User: The target is a TusE/DsrC/DsvC family sulfur relay protein from Thermodesulfobacteriota, and the binder is a 123-residue nanobody.

Target sequence: MTSIESTGQPALILCTEDGTEIEFDEEGYFMDETQWSEAVCRKLAAQCGLTEMQDQHWKVLYAYREFYAYNGRAPLNKHLKSATGMSVLEMERLFPGGLKNGARRLCGLPNPKTCQ

Starting nanobody: EVQLVESGGGLVQAGGSLRLFCAASGFTFSRYLMAWLRQAPGKRREWVATIGLVFGALYADSVKDRFTISRDNAKNTVSLQMNSLKPEDTAIYFCARLSPFGYVSNEASYDYWGQGTQVTVSS

The predicted pose of the binder on its target:
């Protein structure tokens, strides 16, 4: 059993300007990761108090996404440090909720508990 | 409309060098991973190199240390510098854009392709 859709009904919905509803699970991860975009990411970040996405934010988020594209799995902190040139503490301070509860959700990768 | 146009292919002797170019248009180039793939006669298309946004370049083992992929986001171009060319490098070389949700080594993950440019390495 690889899906928990029956137990993962959406906990919140983001409506885009064109009327598309984007669903997130109880932990704030995309239920359909193909709906991720920079515009959606900005709206989600703003709801968490990050109202201005800067180059350093995008560098971290794209490090997550590029590593996933290269390896089929999410990066460890050491991979993020190497790619961004930032310490873990610096990256944690960039995002409300740090890396685990902030950047990991904003980068659009699937929920680690439902995807291996 | 997304377009990728390759150029720079040709005939070169073994040990020689060639530089391929790919001009991209119709999308926000600086936000996509870009790649070169190649197809030799009678063979499946094989991944050659990918250039990313943050992690830089990744290469197939067969071309590592001989080929260099680079990008110029101001000009919307990807290039592939090919040095120490061998006859087995003979192929049609394709510029491709990685789908935002794909994997670099999976041919099916590339959503747009150029027409290809022929590289022929004579012995």
């Amino acid at each position: 059993m690889t899906s928990i859709e029956s137990t993962g009904q959406p906990a919140l919905i983001l409506c885009t300007e064109d009327g598309t509803e984007i669903e997130f699970d109880e932990e704030g991860y995309f239920m359909d990761e193909t709906q991720w975009s920079e515009a959606v990411c900005r709206k989600l970040a703003a709801q968490c108090g990050l109202t201005e996405m800067q180059d350093q934010h995008w560098k971290v988020l794209y490090a997550y996404r590029e590593f996933y594209a290269y390896n089929g799995r999410a990066p460890l902190n050491k991979h993020l440090k190497s790619a961004t040139g930032m310490s873990v503490l610096e990256m944690e301070r960039l995002f409300p909720g740090g890396l685990k509860n902030g950047a990991r959700r904003l980068c659009g990768l699937p929920n680690p508990k439902t995807c291996q | 409309e997304v377009q990728l146009v390759e150029s720079g292919g040709g005939l070169v002797q073994a040990g020689g060098s060639l530089r391929l170019f790919c001009a991209a248009s119709g999308f926000t180039f600086s936000r996509y991973l870009m790649a070169w793939l190649r197809q030799a006669p009678g063979k499946r298309r094989e991944w050659v190199a990918t250039i990313g946004l943050v992690f830089g370049a990744l290469y197939a083992d067969s071309v590592k240390d001989r080929f260099t992929i680079s990008r110029d986001n101001a000009k919307n171009t990807v290039s592939l510098q090919m040095n120490s060319l061998k006859p087995e490098d003979t192929a049609i070389y394709f510029c491709a854009r990685l789908s935002p949700f794909g994997y670099v080594s999976n041919e099916a993950s590339y959503d747009y392709w150029g027409q290809g440019t022929q590289v022929t390495v004579s012995s």

Where does the nanobody sit?

Model: On a mostly helical site: the target's stretch from K59 to N71, together with E33, T34, W36, E38 and A83. Numbering is sequential along each chain, with no antibody scheme. All structures and binding effects here are computed predictions, and none is measured.

User: Taking the start as the working design, what is the expected outcome of L33N?

Model: Binding is likely impaired. In CDR1, L33 rests against the target's E66 and Y70, and with asparagine the nanobody cannot be placed reliably. A polar amide probably substitutes poorly for leucine's hydrophobic surface.

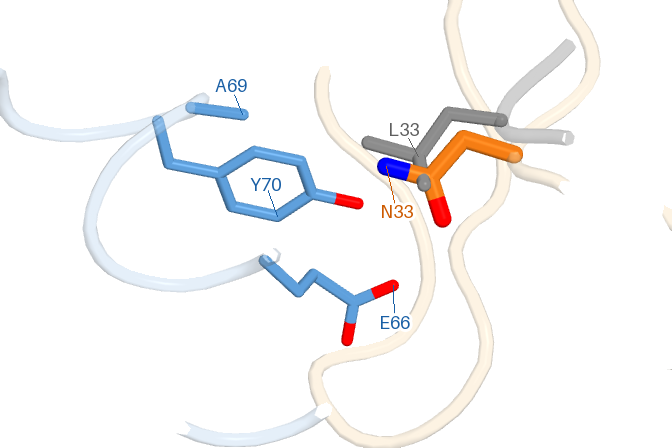
L33N near target E66, A69 and Y70, with the old side chain gray, the new one orange and target residues blue. In every panel, a dashed line is a polar contact in that particular model; the text goes by what most predictions agree on, which may be fewer bonds.

User: Does L98D increase binding, decrease it or leave it unchanged?

Model: Predicted binding is essentially unchanged. Either side chain at this CDR3 position only grazes target A69. Some packing contacts appear elsewhere and others vanish, with no net benefit, so L98 stays.

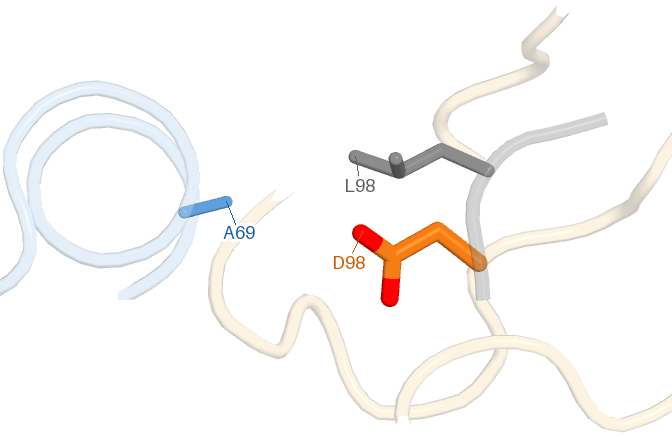
L98D beside target A69.

User: Does I51V give better affinity than the working design?

Model: No, predicted affinity is about equal. This CDR2 residue sits at the fringe of target Y70 before and after, so trimming one carbon changes little.

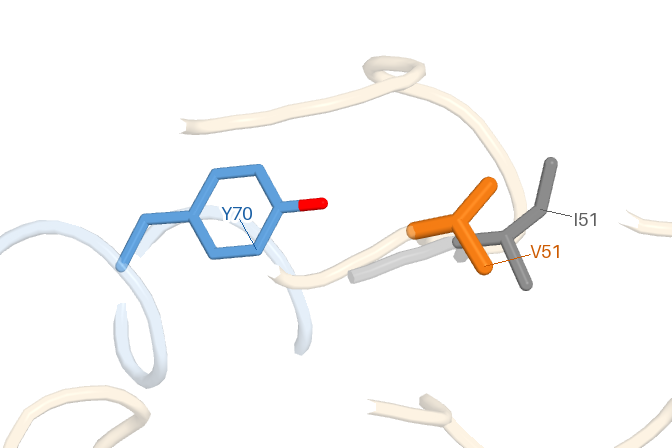
I51V beside target Y70.

User: How does the L53R variant fare?

Model: It is predicted to fare worse. L53 in CDR2 lies against target Y62, and its backbone hydrogen-bonds to target E66. Arginine leaves the pose uncertain, perhaps because a long, charged side chain fits poorly here and disturbs that bond.

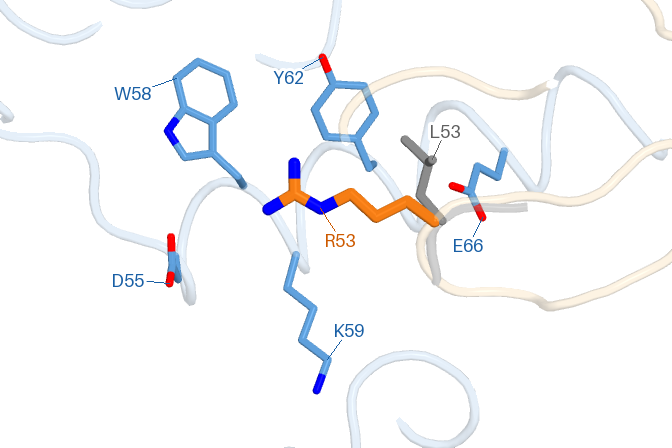
L53R among target W58, K59, Y62 and E66.

User: What is expected of F101G?

Model: Binding is likely comparable. F101 in CDR3 leans on the target's E33 and T34, whereas glycine only skims E33 and R65. The binder's P100 also loses its backbone hydrogen bond to target R65. The contacts don't explain why these losses cost so little, and F101 stays.

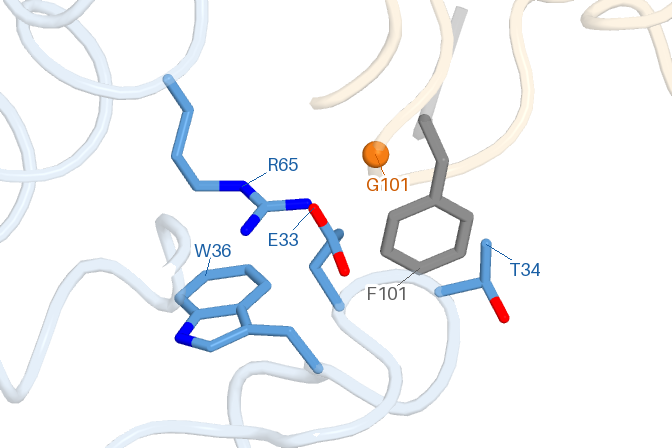
F101G with target E33, T34, W36 and R65.

User: How would you classify the effect of G52A?

Model: Binding is modelled as unchanged. G52 in CDR2 hardly reaches the target's E66 and Y70, while alanine's methyl meets E66. That gain may be offset elsewhere: binder R31 loses packing with target Y62, and target Y70 loses both its packing with binder L33 and its hydrogen bond to the binder's G56 backbone. The edit is not adopted.

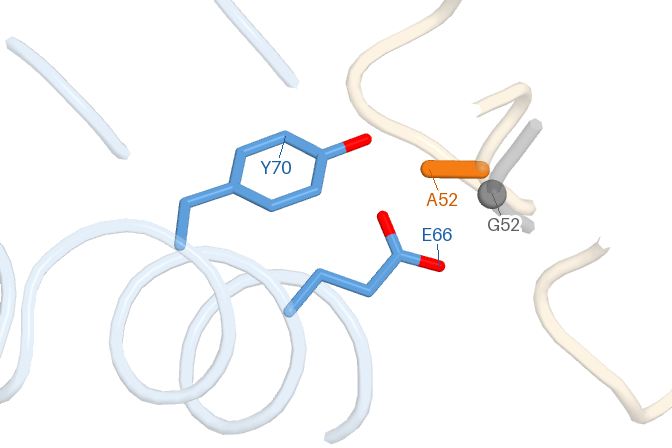
G52A beside target E66 and Y70.

User: Does G102Q improve affinity?

Model: No, predicted affinity is poorer. G102 in CDR3 only brushes target A69, and the variant has no dependable pose. With so little contact to lose, the loop may need glycine's small size or backbone freedom.

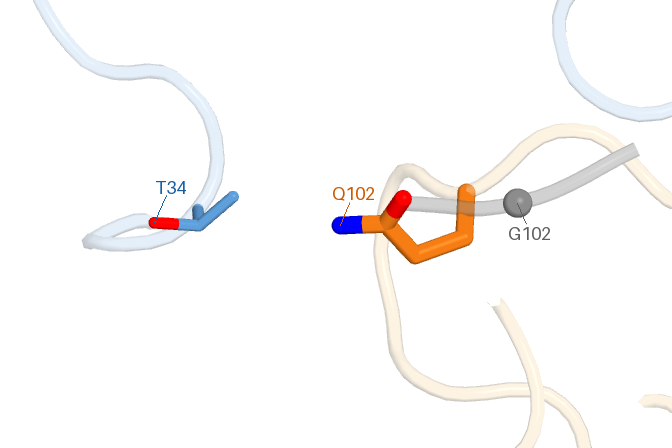
G102Q near target T34.

User: How does T50V compare with the working design?

Model: It is expected to fare about equally. Threonine and valine have similar shapes, and at this CDR2 position both make only glancing contact with target Y70. The hydroxyl seems to matter little.

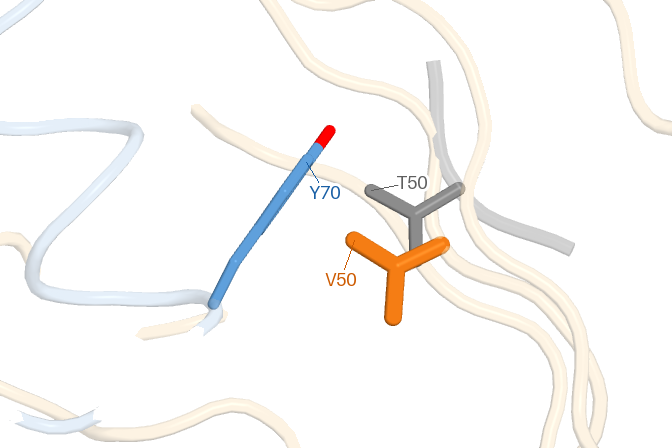
T50V beside target Y70.

User: What outcome is expected for R31N?

Model: Binding is likely impaired. R31 in CDR1 lies against the target's E38 and Y62 and forms a salt bridge with E38. Asparagine gives no trustworthy pose, plausibly because it lacks the positive charge and reach for that pairing.

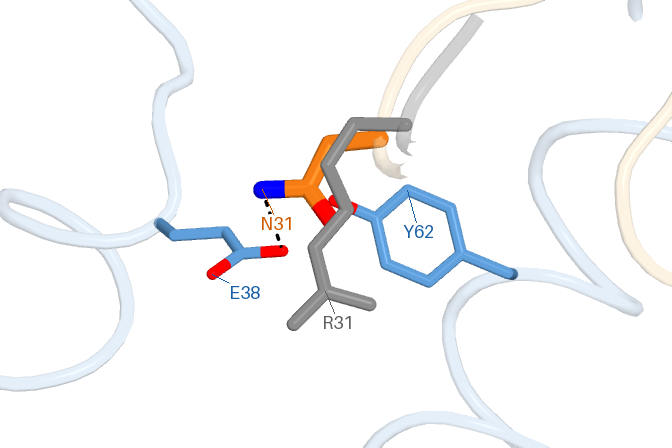
R31N with target E38 and Y62.

User: Is binding increased, decreased or unchanged with L53V?

Model: Unchanged, by prediction. Valine gives up leucine's packing against target Y62 but keeps the backbone hydrogen bond to target E66. This suggests the packing is dispensable, provided the side chain lets the backbone stay in place. The working design is still the start.

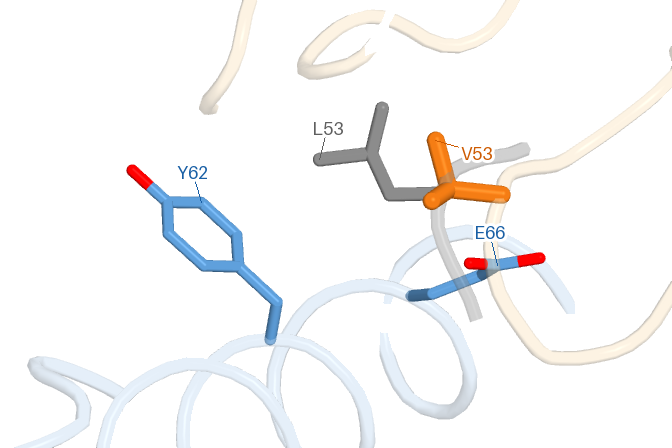
L53V with target Y62 and E66.

User: Does F55L give better affinity?

Model: Yes, predicted affinity is better, and F55L enters the working design. Like phenylalanine, leucine at this CDR2 position contacts the target's A63, E66, F67, Y70 and A83, with a backbone hydrogen bond to E66. Elsewhere, binder R31 loses packing with target Y62. A smaller hydrophobic side chain may fit the patch more comfortably, though the contacts alone don't explain the gain.

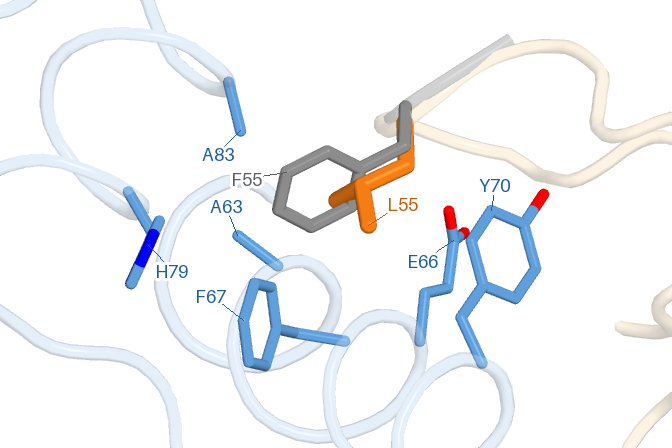
F55L among target A63, E66, F67, Y70 and A83.

User: With F55L in place, how does L33Y fare?

Model: Far worse, in the prediction. Leucine fits against target E66 and Y70, while tyrosine leaves no convincing pose, possibly through crowding. Together with L33N, this suggests the position needs both modest size and hydrophobic character.

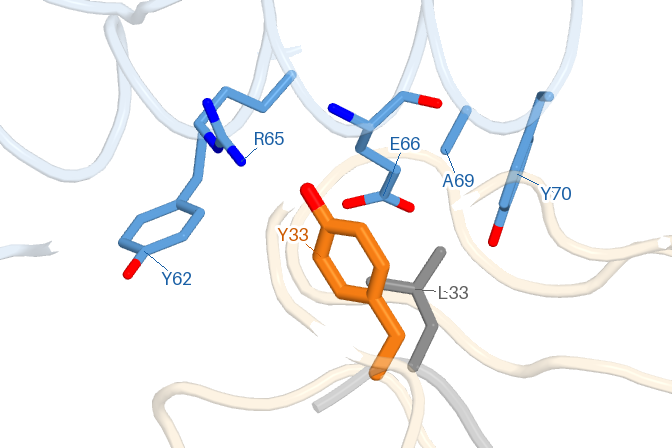
L33Y among target Y62, R65, E66, A69 and Y70.

User: What is the expected result of L55K?

Model: Binding is likely much impaired. L55 occupies the largely nonpolar patch around target A63, F67, Y70 and A83, and the lysine variant cannot be positioned with confidence. Burying a charge there is probably costly, even with target E66 nearby.

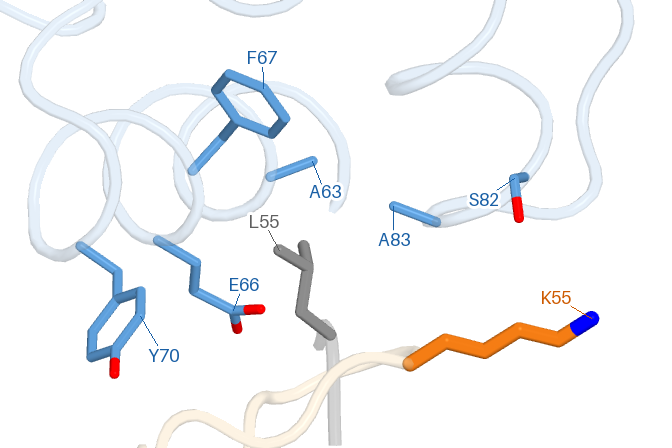
L55K among target A63, E66, F67, Y70 and A83.

User: How would you classify L55M?

Model: Predicted binding is about unchanged. Methionine keeps the backbone hydrogen bond to target E66 and the packing with E66, F67 and Y70, but loses A63 and A83. The patch appears to tolerate another flexible hydrophobic residue, and L55 stays.

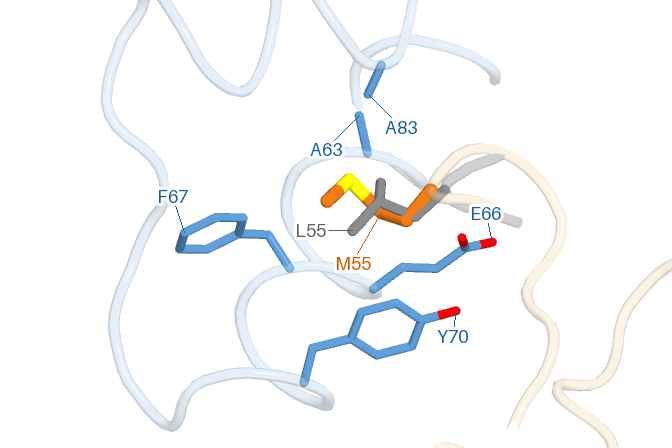
L55M among target A63, E66, F67, Y70 and A83.

User: Does G52Y improve affinity?

Model: No, predicted affinity is far poorer. In the working design, the G52 backbone hydrogen-bonds to target Y70. No reliable pose emerges with tyrosine, whose ring is probably too large for the space between CDR2 and the helix.

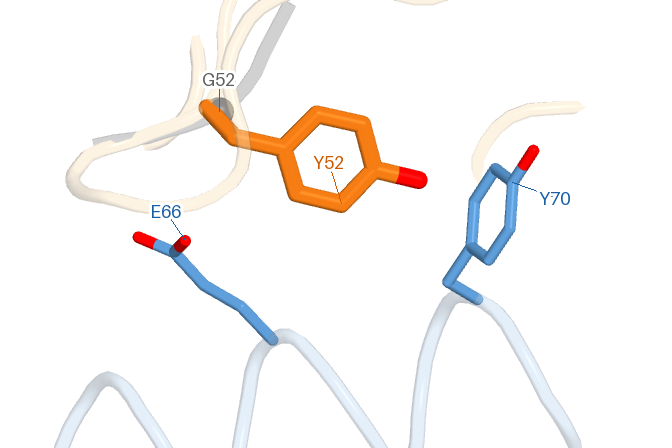
G52Y beside target E66 and Y70.

User: How does G52A fare now that the working design carries F55L?

Model: It is predicted to fare better, and is kept. Alanine packs against target E66 in place of glycine's hydrogen bond to Y70. The binder's framework W47 gains contact with target Y70, and binder F101 with target W36. Meanwhile, binder L33 loses packing with target Y70, and binder L53 with target Y62 and E66. The same edit is neutral alongside F55, so its value depends on position 55, where leucine may let the loop accommodate the methyl.

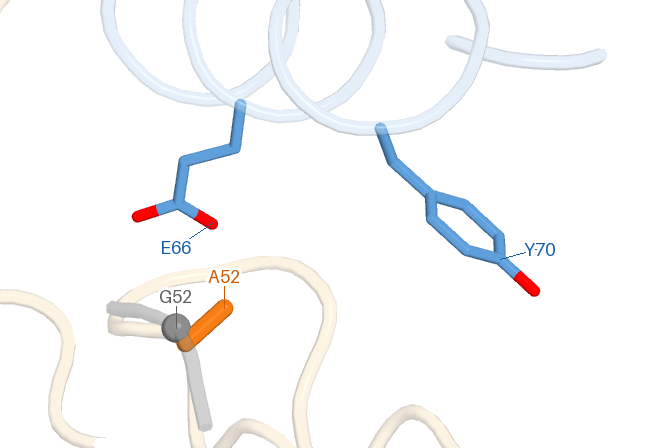
G52A with target E66 and Y70.

User: What is expected of S105R?

Model: Binding is likely improved, and S105R joins F55L+G52A in the working design. Serine at this CDR3 position has no consistent target contact. Arginine reaches target Y70, lies against it and hydrogen-bonds to both its side chain and its backbone. These additions seem to outweigh binder L55 losing contact with target A83.

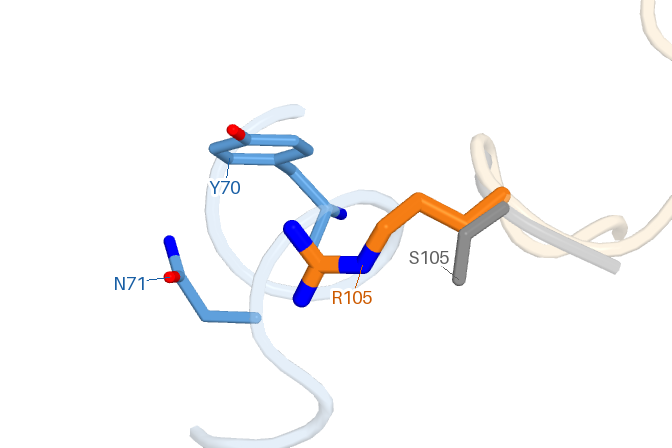
S105R beside target Y70 and N71.

User: Does R31Y increase binding, decrease it or leave it unchanged?

Model: Predicted binding is greatly decreased. Tyrosine still touches target E38 but cannot form arginine's salt bridge, and a new contact between binder Y103 and target G72 does not compensate. Both neutral replacements do worse, which points to the charge as what matters.

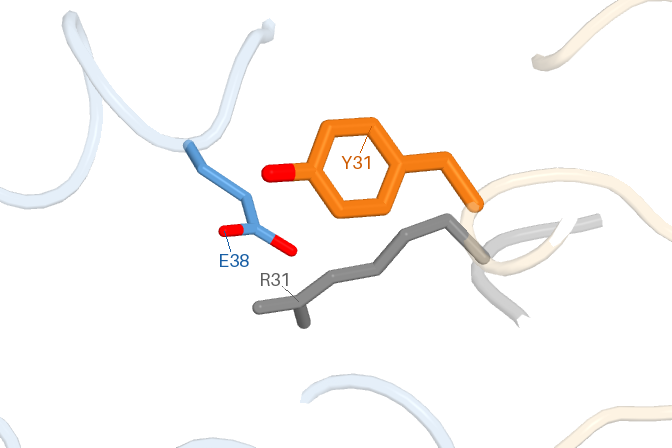
R31Y beside target E38.

User: Does L58K give better affinity?

Model: No, modelled affinity is poorer. Both side chains at this CDR2 position lie against target Y70, but the surroundings shift. Binder T50 and L55 gain packing with target Y70, and binder L53 with target Y62, while binder W47, F101 and Y103 lose target Y70, W36 and A69, respectively. Leucine may be the better partner for the aromatic ring, though these mixed changes don't settle the cause.

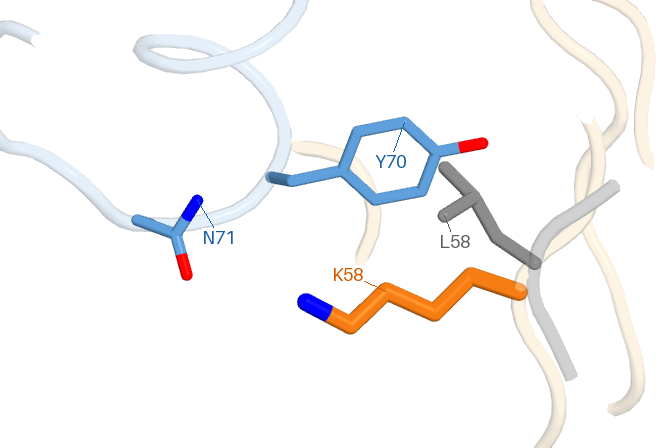
L58K beside target Y70 and N71.

User: Which design is best overall?

Model: G52A+F55L+S105R, which is predicted to bind far better than the start and has a confidently modelled interface.

Final sequence: EVQLVESGGGLVQAGGSLRLFCAASGFTFSRYLMAWLRQAPGKRREWVATIALVLGALYADSVKDRFTISRDNAKNTVSLQMNSLKPEDTAIYFCARLSPFGYVRNEASYDYWGQGTQVTVSS

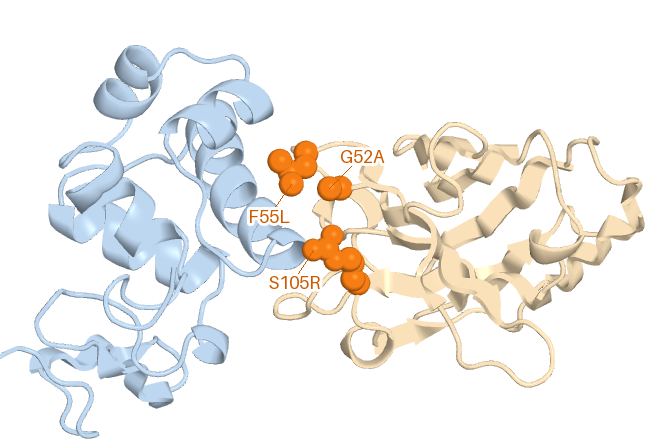
The whole final complex, with the target pale blue, the binder pale orange and the side chains of G52A+F55L+S105R as orange spheres.

User: What does this target want from a binder?

Model: The predictions favor a binder that grips the helix bearing the target's E66 and Y70. The backbones of binder residues 53 to 55 hydrogen-bond to E66, while those of binder P100 and V104 engage target R65 and A69. Binder V54 covers the patch around target A63, and binder W47, L58, V104 and R105 surround target Y70.

For the binder's side chains, they favor arginine at 31 to pair with target E38, arginine at 105 to reach Y70, and leucine at 33 and 58. Position 55 does best with leucine or methionine, and 52 with a small alanine once L55 is present. Position 53 accepts leucine or valine, and the edits tried at 50, 51, 98 and 101 make little difference.

They disfavor removing the charge at 31, putting positive charges at 53, 55 or 58, placing a bulky tyrosine at 33 or 52, and introducing asparagine at 33 or glutamine at 102.